The target is a DUF7768 domain-containing protein from Selenomonas.

Target sequence: MIEFRNHEGYADPTAHAALTKVFRQNQFVYICSPYRDSPHVNVMRARQYCKFAVSSGRIPIAPHLYFPQFLSEIKERGKAMSMNLELLRLCGEVWVFGERITEGMEAEIAHAGRLQKNIRYFTTKCEEVSG

Starting minibinder sequence: SEEAQRTARRLLQELVDEGVNTDEEVQRFVDGLDRIAGRVSPSPLTFLAGMLVFQLLPPDHPEIYAEARRYGRAWADEQ

Computed backbone of the complex, before any changes:
Amino acid sequence: MIEFRNHEGYADPTAHAALTKVFRQNQFVYICSPYRDSPHVNVMRARQYCKFAVSSGRIPIAPHLYFPQFLSEIKERGKAMSMNLELLRLCGEVWVFGERITEGMEAEIAHAGRLQKNIRYFTTKCEEVSG
Amino acid sequence: SEEAQRTARRLLQELVDEGVNTDEEVQRFVDGLDRIAGRVSPSPLTFLAGMLVFQLLPPDHPEIYAEARRYGRAWADEQ
Repeated sequence: MIEFRNHEGYADPTAHAALTKVFRQNQFVYICSPYRDSPHVNVMRARQYCKFAVSSGRIPIAPHLYFPQFLSEIKERGKAMSMNLELLRLCGEVWVFGERITEGMEAEIAHAGRLQKNIRYFTTKCEEVSG
Repeated sequence: SEEAQRTARRLLQELVDEGVNTDEEVQRFVDGLDRIAGRVSPSPLTFLAGMLVFQLLPPDHPEIYAEARRYGRAWADEQ
């Protein structure tokens, strides 16, 4: 669970409740796709996947497009992975893109399976395939 | 905190409803960020809005990207 705190160190139940309500009112989908082996190309593709989710009436959650912008990939990798998994938990579905499943993607898919999330698979052209 | 939550939720809904990154969407998002800029503790909703910026906003908005990075770093430092 992502723990939200006010400046006094207490959990902020108002902020947590608002985020939970937003996730329940809109269909959020976790975008599972490659990043590290070719960041330039993979970022471009992931943005296309996010636009596909929007065109499908969903709100995309792709933390691998955001966290590398401000977290150290060496010193803070564990924190980023932990936050990715918590955001995945809040999403209704997990959408996996591409044929190559990286080590990081395997961890996300396994976590989604443990949470019994609906996992859908797509090609890099956003065409759904049988899982 | 409640005002920030309403602003971030409005921006999220507007991004979803439009489905397109336009100058108008950028301006509404910037206005929302400006309303919550300077808060002592970053809102979880501003963190989510910053994520959607990098997911959906064209990369030719460097000042918005910089703001989103700043809020993301601040949020991460509190975790």

Every structure here is computed, and every verdict on binding comes from those predicted interfaces rather than from measurement.

## Trial 1: positions 50, 54 and 55

We begin in the binder's third helix, changing glycine 50 to phenylalanine, phenylalanine 54 to asparagine and glutamine 55 to valine. Per the model, this probably lowers affinity for the target.

Gln55 hydrogen bonds to the backbone of the target's Pro60 and Ala62, which valine's hydrocarbon side chain cannot do. Asn54 finds a hydrogen bond to target Gln69 but gives up the ring's packing on Tyr66, while Phe50 only grazes the target. Either loss could matter, and we keep the starting design as the baseline.

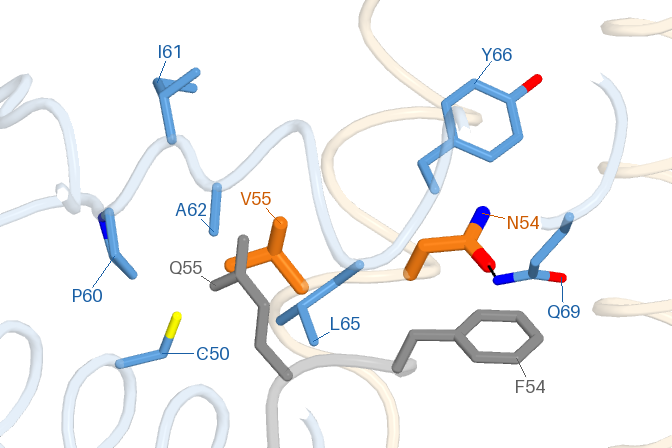
Glutamine 55 to valine and phenylalanine 54 to asparagine near target Pro60, Ala62, Tyr66 and Gln69, with old side chains gray, new ones orange and target residues blue. Each close-up shows one of several predicted models, with close polar atoms joined by dashes; the text follows the consensus of the predictions, so the two can differ.

## Trial 2: positions 29 and 51

Once we change phenylalanine 29 to leucine and methionine 51 to alanine, the binder is predicted to bind more tightly.

In the second helix, Phe29 has no stable contact, whereas leucine packs against the target's Val54 and Ile59. Of the hydrophobic patch that Met51 covers, alanine retains only target Tyr66. The binder repositions, bringing its Leu33 onto target Phe28 and its Val20 backbone into a hydrogen bond with target Lys51. Perhaps the smaller side chains let the second helix settle in. Both mutations enter the baseline.

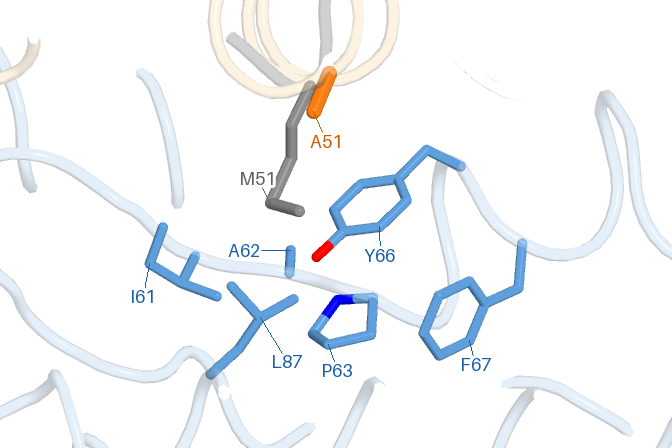
Methionine 51 to alanine beside target Ile61, Pro63, Tyr66 and Phe67.

## Trial 3: positions 56, 69 and 73

Next come leucine 56 to isoleucine, arginine 69 to lysine and arginine 73 to lysine. In summary, predicted binding moves downward.

Ile56 gains a backbone hydrogen bond to target Arg47 but loses leucine's contact with Val54. In the fourth helix, Lys69 drops the hydrogen bond to target Gln69, and Lys73 drops the one to the target's Phe70 backbone, though the salt bridge with Glu76 survives. Lysine preserves arginine's charge without its hydrogen-bonding geometry. The baseline stands.

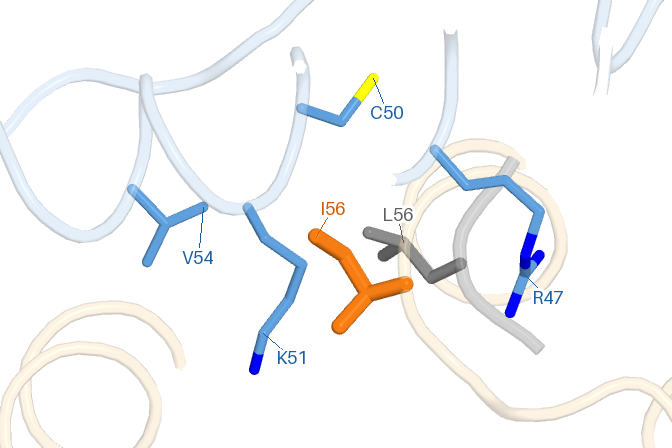
Leucine 56 to isoleucine beside target Arg47, Cys50, Lys51 and Val54.

## Trial 4: positions 41 and 55

For serine 41 to alanine with glutamine 55 to threonine, predicted binding is much lower.

Threonine is polar, but apparently too short to reach the target backbone as glutamine does; it merely packs on target Cys50 and Pro60. Loop residue 41 swaps its backbone hydrogen bond from target Glu86 to Arg5 as the pose moves. We keep neither mutation.

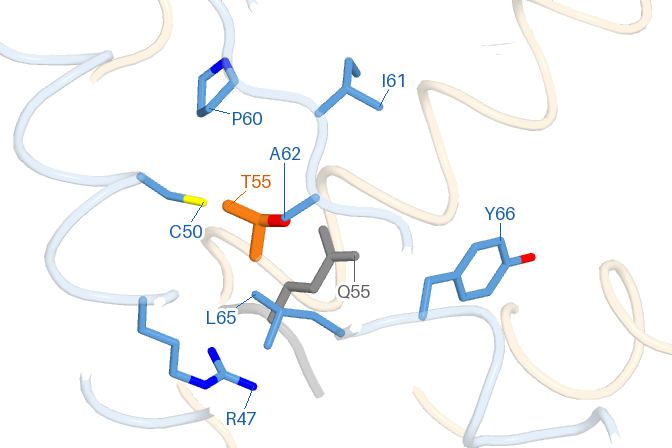
Glutamine 55 to threonine among target Cys50, Pro60, Ile61 and Ala62.

## Trial 5: positions 55 and 65

Per the model, glutamine 55 to leucine with tyrosine 65 to methionine probably lowers affinity sharply.

The variant cannot be placed reliably, so we reason from the old contacts. Leucine is near glutamine's size but lacks its amide for hydrogen bonding, and methionine replaces a ring resting on target Gln69. The baseline is unchanged.

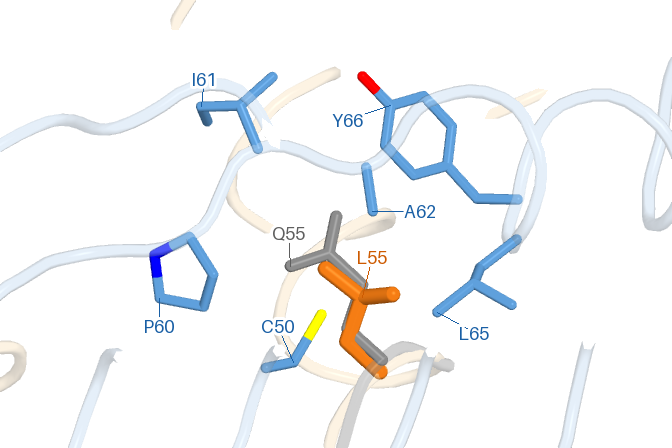
Glutamine 55 to leucine, overlaid on the earlier pose, near target Pro60, Ala62 and Leu65.

## Trial 6: positions 28 and 55

With arginine 28 to isoleucine and glutamine 55 to valine in place, the binder is expected to bind far more loosely.

Arg28, in the second helix, loses its hydrogen bond to the target's Val54 backbone. Val55 touches target Cys50 and Leu65, again without hydrogen bonds. We discard both. Notice that each replacement of Gln55 comes with other mutations, so its importance is an inference from the repeated pattern.

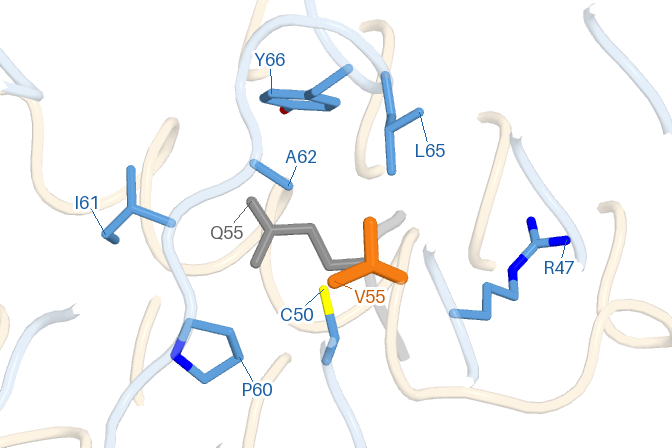
Glutamine 55 to valine among target Cys50, Pro60, Ala62 and Leu65.

## Trial 7: positions 35, 69 and 79

Now take arginine 35 to aspartate, arginine 69 to lysine and glutamine 79 to arginine. In summary, predicted binding shows no clear movement.

Asp35, in the second helix, forms a salt bridge with target Arg24, and the terminal Arg79 forms one with target Glu86. Lys69 again loses the hydrogen bond to target Gln69. Gains and losses may cancel, or these charge pairs may simply be worth little in competition with water. The baseline stays.

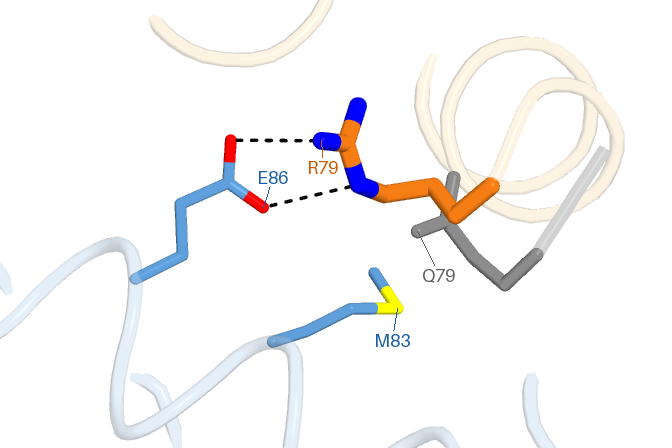
Glutamine 79 to arginine beside target Met83 and Glu86.

## Trial 8: positions 29 and 58

For leucine 29 to alanine with proline 58 to serine, modelled binding is far lower.

Ala29 still touches target Val54 but no longer reaches Ile59, suggesting that this patch needs a longer hydrophobic side chain. Residue 58 only brushes target Arg47 either way, although losing proline could loosen its loop. Neither mutation is retained.

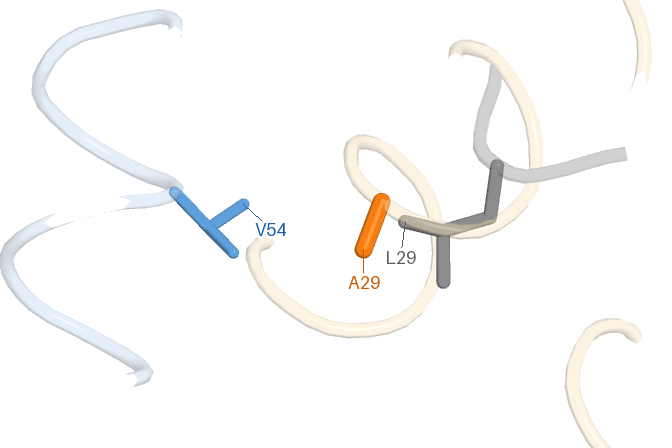
Leucine 29 to alanine beside target Val54, with the old binder overlaid on the new pose.

## Trial 9: positions 59, 69 and 72

Per the model, changing proline 59 to valine, arginine 69 to leucine and glycine 72 to alanine probably costs a great deal of affinity.

Leu69 packs on target Gln69 without hydrogen bonding, and loop residue 59 stays peripheral. Ala72 adds packing against target Tyr66 and Phe70, yet the binder shifts and its Leu33 and Ile36 leave target Phe28. Even a methyl group may crowd this close approach. We stay with the baseline.

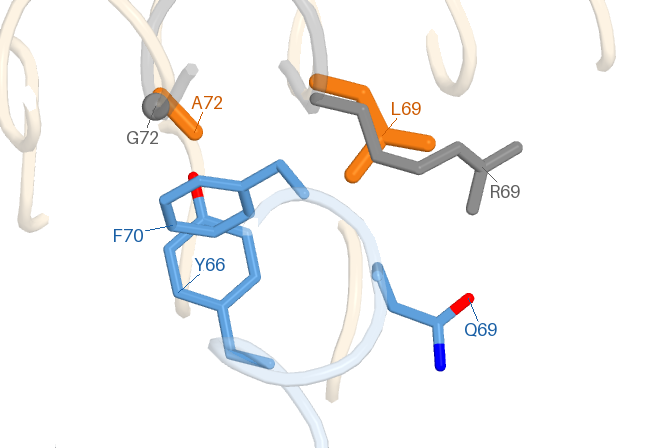
Arginine 69 to leucine and glycine 72 to alanine near target Tyr66, Gln69 and Phe70, with the old binder overlaid on the new pose.

## Trial 10: positions 40, 72 and 73

Once we change valine 40 to asparagine, glycine 72 to phenylalanine and arginine 73 to leucine, the binder is predicted to bind much more loosely.

No trustworthy pose emerges. Loop residue Val40 has little contact to lose, but a ring at 72 plausibly collides with target Phe70, and Leu73 cannot supply the salt bridge to target Glu76. All three are set aside.

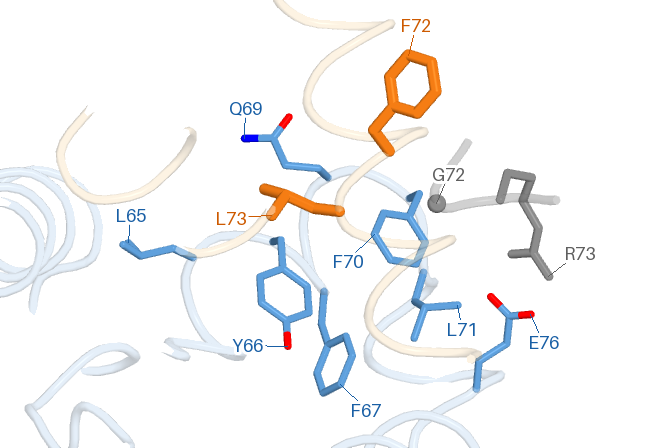
Arginine 73 to leucine and glycine 72 to phenylalanine, overlaid on the earlier pose, near target Tyr66, Phe70 and Glu76.

## Trial 11: positions 28, 51 and 52

Here we combine arginine 28 to leucine, alanine 51 to leucine and leucine 52 to tyrosine. In summary, predicted binding goes down.

Leu28 trades the hydrogen bond to the target's Val54 backbone for packing along Gly57, Arg58 and Ile59. Leu51 adds target Ile61, and residue 52 moves from target Pro60 to Ile59. Meanwhile, binder Leu33 loses target Phe28, so the bulk in the third helix may hold the second away. The baseline holds.

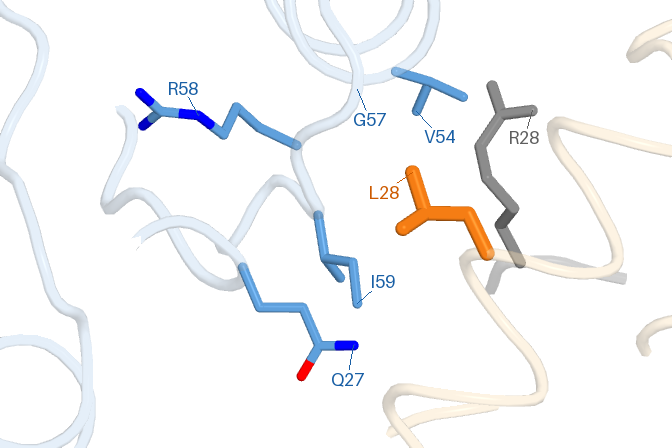
Arginine 28 to leucine near target Val54, Gly57, Arg58 and Ile59.

## Trial 12: positions 47 and 76

For phenylalanine 47 to methionine with alanine 76 to serine, expected binding is much lower.

The binder's Phe47, in the third helix, packs against target Tyr66, Phe70 and Leu87. Flexible methionine loses the Phe70 contact. Ser76, in the fourth helix, keeps its backbone hydrogen bond to target Lys79 but puts a hydroxyl against hydrophobic Phe70 and Met83, possibly a poor match. Neither is carried forward.

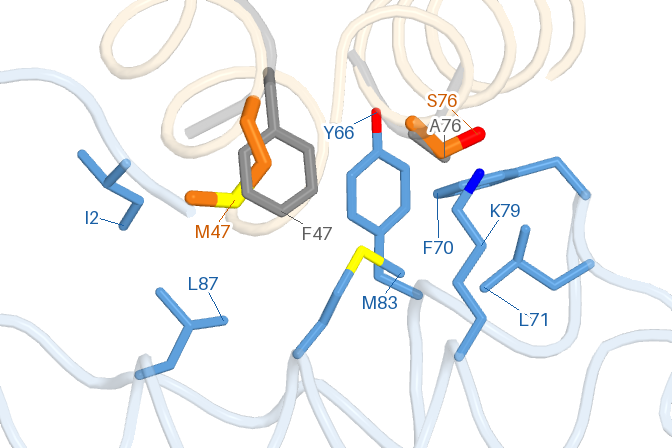
Alanine 76 to serine and phenylalanine 47 to methionine near target Tyr66, Phe70, Met83 and Leu87, with the old binder overlaid on the new pose.

## Trial 13: positions 21 and 76

Per the model, asparagine 21 to isoleucine with alanine 76 to leucine probably weakens affinity severely.

Leu76 extends its packing to target Leu71 and Lys79, while binder Phe47 and Tyr65 lose target Phe70 and Gln69, respectively. Loop residue 21 only skims target Val54 in either form. These contacts do not explain so large a drop. We keep the baseline.

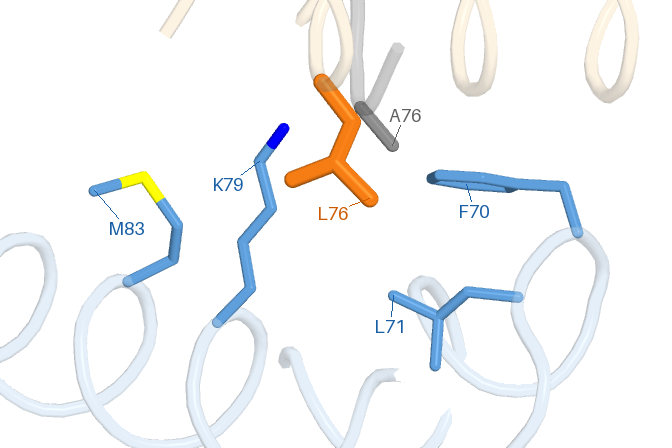
Alanine 76 to leucine near target Phe70, Leu71 and Lys79, with the old binder overlaid on the new pose.

## Trial 14: positions 21, 36 and 69

With asparagine 21 to leucine, isoleucine 36 to threonine and arginine 69 to tyrosine installed, the modelled binder holds on far more loosely.

Ile36, in the second helix, packs on target Phe28 and Leu90, and the smaller, polar threonine loses both. Tyr69 adds packing on target Phe70 but forfeits the hydrogen bond to Gln69. Leu21 remains marginal. Lost hydrophobic contact is one plausible cause, and the baseline stands.

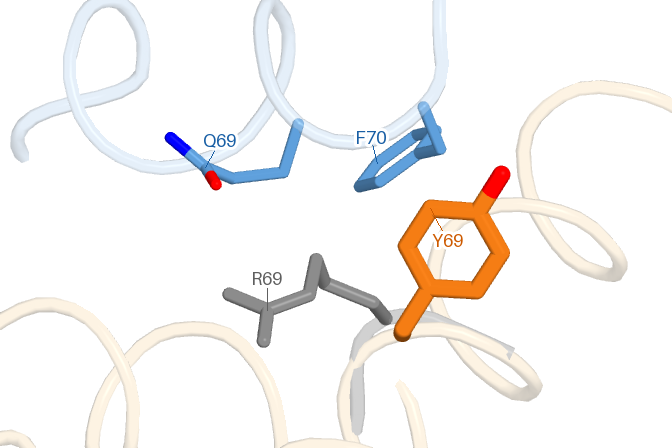
Arginine 69 to tyrosine beside target Gln69 and Phe70, with the old binder overlaid on the new pose.

## Trial 15: positions 32 and 57

Next are glycine 32 to asparagine and leucine 57 to aspartate. In summary, predicted binding falls steeply.

Asp57, in a loop, gains a salt bridge with target Arg47. However, Asn32 finds no stable partner, and the binder's Glu25 and Leu33 slip off target Val54 and Phe28. Glycine may be what lets the second helix lie close. We keep neither mutation.

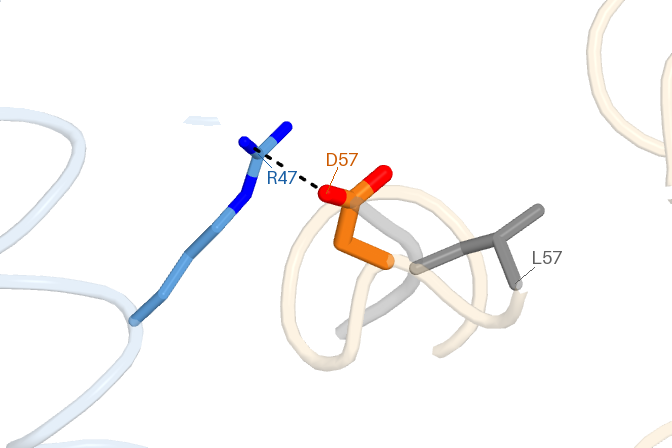
Leucine 57 to aspartate beside target Arg47.

## Trial 16: positions 23 and 54

For aspartate 23 to proline with phenylalanine 54 to tyrosine, predicted binding is higher.

Tyrosine preserves the packing on target Tyr66 and Gln69 and the backbone hydrogen bond to Arg47, though it loses Phe70. Residue 23 has no lasting target contact in either form, but proline might stiffen the start of the second helix. The pose adjusts, with binder Ile36 moving from target Phe28 to Phe23. The contacts leave the gain unexplained, and both mutations join the baseline.

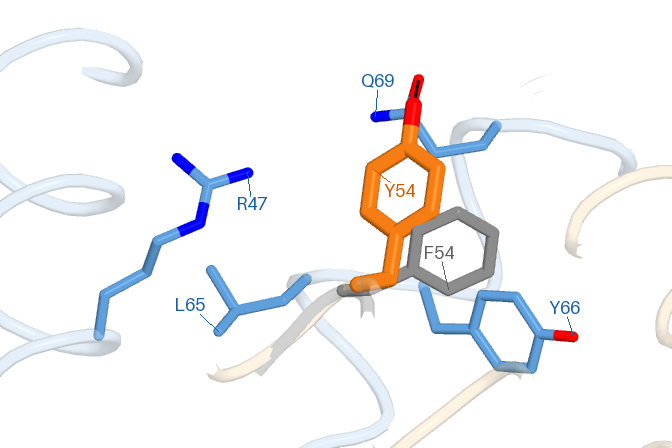
Phenylalanine 54 to tyrosine near target Arg47, Tyr66 and Gln69, with the old binder overlaid on the new pose.

## Trial 17: positions 25, 29 and 39

Per the model, glutamate 25 to glutamine, leucine 29 to phenylalanine and arginine 39 to valine together probably reduce affinity greatly.

Residues 25 and 29 both lose target Val54, and 29 also loses Ile59. Loop residue 39 gives up only glancing contacts. As in the starting design, phenylalanine at 29 fails to engage, suggesting that leucine's shape fits better. The baseline is unchanged.

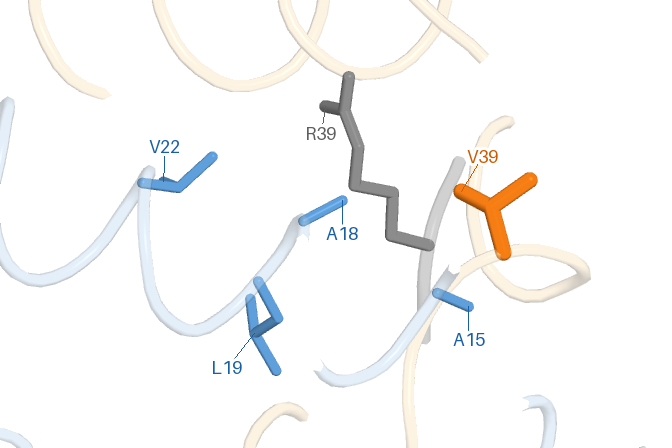
Arginine 39 to valine near target Ala15, Ala18, Leu19 and Val22.

## Trial 18: positions 41 and 75

Once serine 41 to valine and tryptophan 75 to alanine are introduced, the binder is expected to bind much more loosely.

The model finds no dependable placement. Ser41 hardly meets the target, whereas Trp75, in the fourth helix, covers target Ile2, Met83 and Leu87. Removing that broad hydrophobic ring is the likelier cause. We drop both mutations.

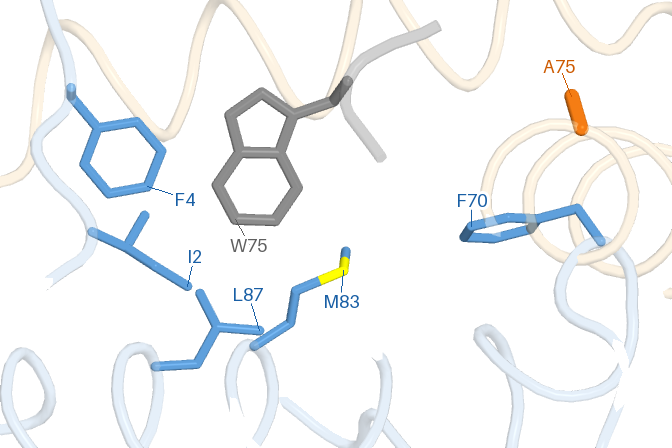
Tryptophan 75 to alanine, overlaid on the earlier pose, near target Ile2, Met83 and Leu87.

## Trial 19: positions 35, 44 and 54

Now we change arginine 35 to alanine, proline 44 to leucine and tyrosine 54 to phenylalanine. In summary, predicted binding moves upward.

Ala35 gives up a hydrogen bond to target Asn26, Leu44 in the third helix lightly touches target Leu87, and Phe54 keeps tyrosine's contacts. Elsewhere, binder Leu33 and Ile36 regain target Phe28, which may account for the improvement. All three mutations enter the baseline. Both rings at 54 thus appear in improved designs, and we cannot rank them.

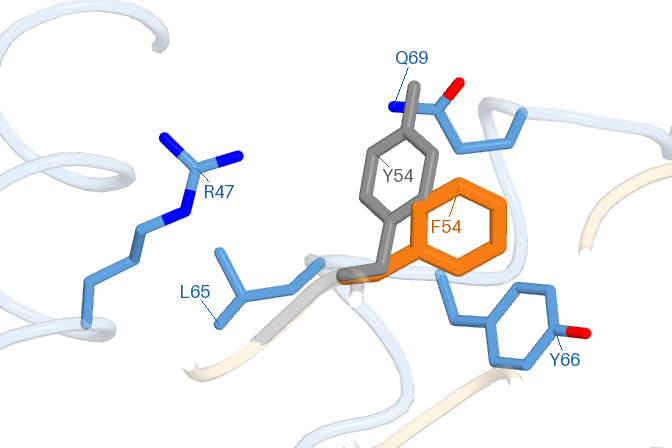
Tyrosine 54 to phenylalanine near target Arg47, Tyr66 and Gln69.

## What the target wants

The design from trial 19 is the best overall, with a confidently modelled interface and far stronger predicted binding than the start. It carries Pro23, Leu29, Ala35, Leu44 and Ala51.

Final sequence: SEEAQRTARRLLQELVDEGVNTPEEVQRLVDGLDAIAGRVSPSLLTFLAGALVFQLLPPDHPEIYAEARRYGRAWADEQ

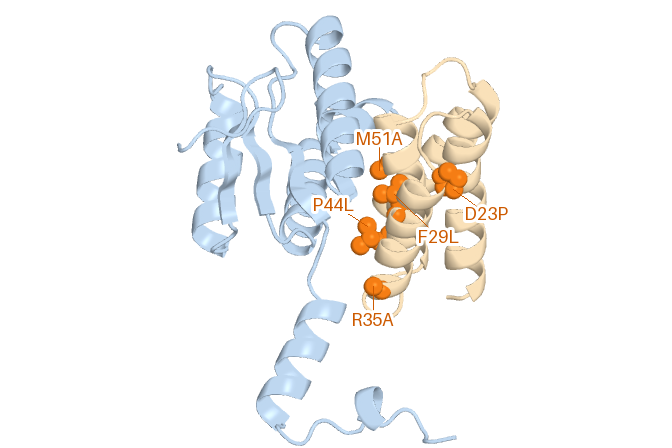
The final complex, with the target pale blue, the binder pale orange and side chains that differ from the start as orange spheres.

Every trial combines mutations, so preferences at single positions remain inferences. In the binder's third helix, the predictions favor glutamine at 55, hydrogen bonding to the target's Pro60 and Ala62 backbone. Around it they favor aromatic rings at 47 and 54 against target Tyr66, a small residue at 51, and leucines at 52 and 56.

In the second helix, they favor aliphatic Leu29 on target Ile59, and Leu33 and Ile36 on target Phe28, with glycine at 32. In the fourth, they favor Trp75 over target Met83 and Leu87, Arg73 paired with target Glu76, and small residues at 72 and 76. Arginine at 69 hydrogen bonds to target Gln69, though lysine appears tolerable in one combination.

The predictions argue against replacing Gln55, removing the large rings, or adding bulk where the helices approach the target closely. They also give little reason to chase new salt bridges at the edges, especially at the expense of hydrophobic packing.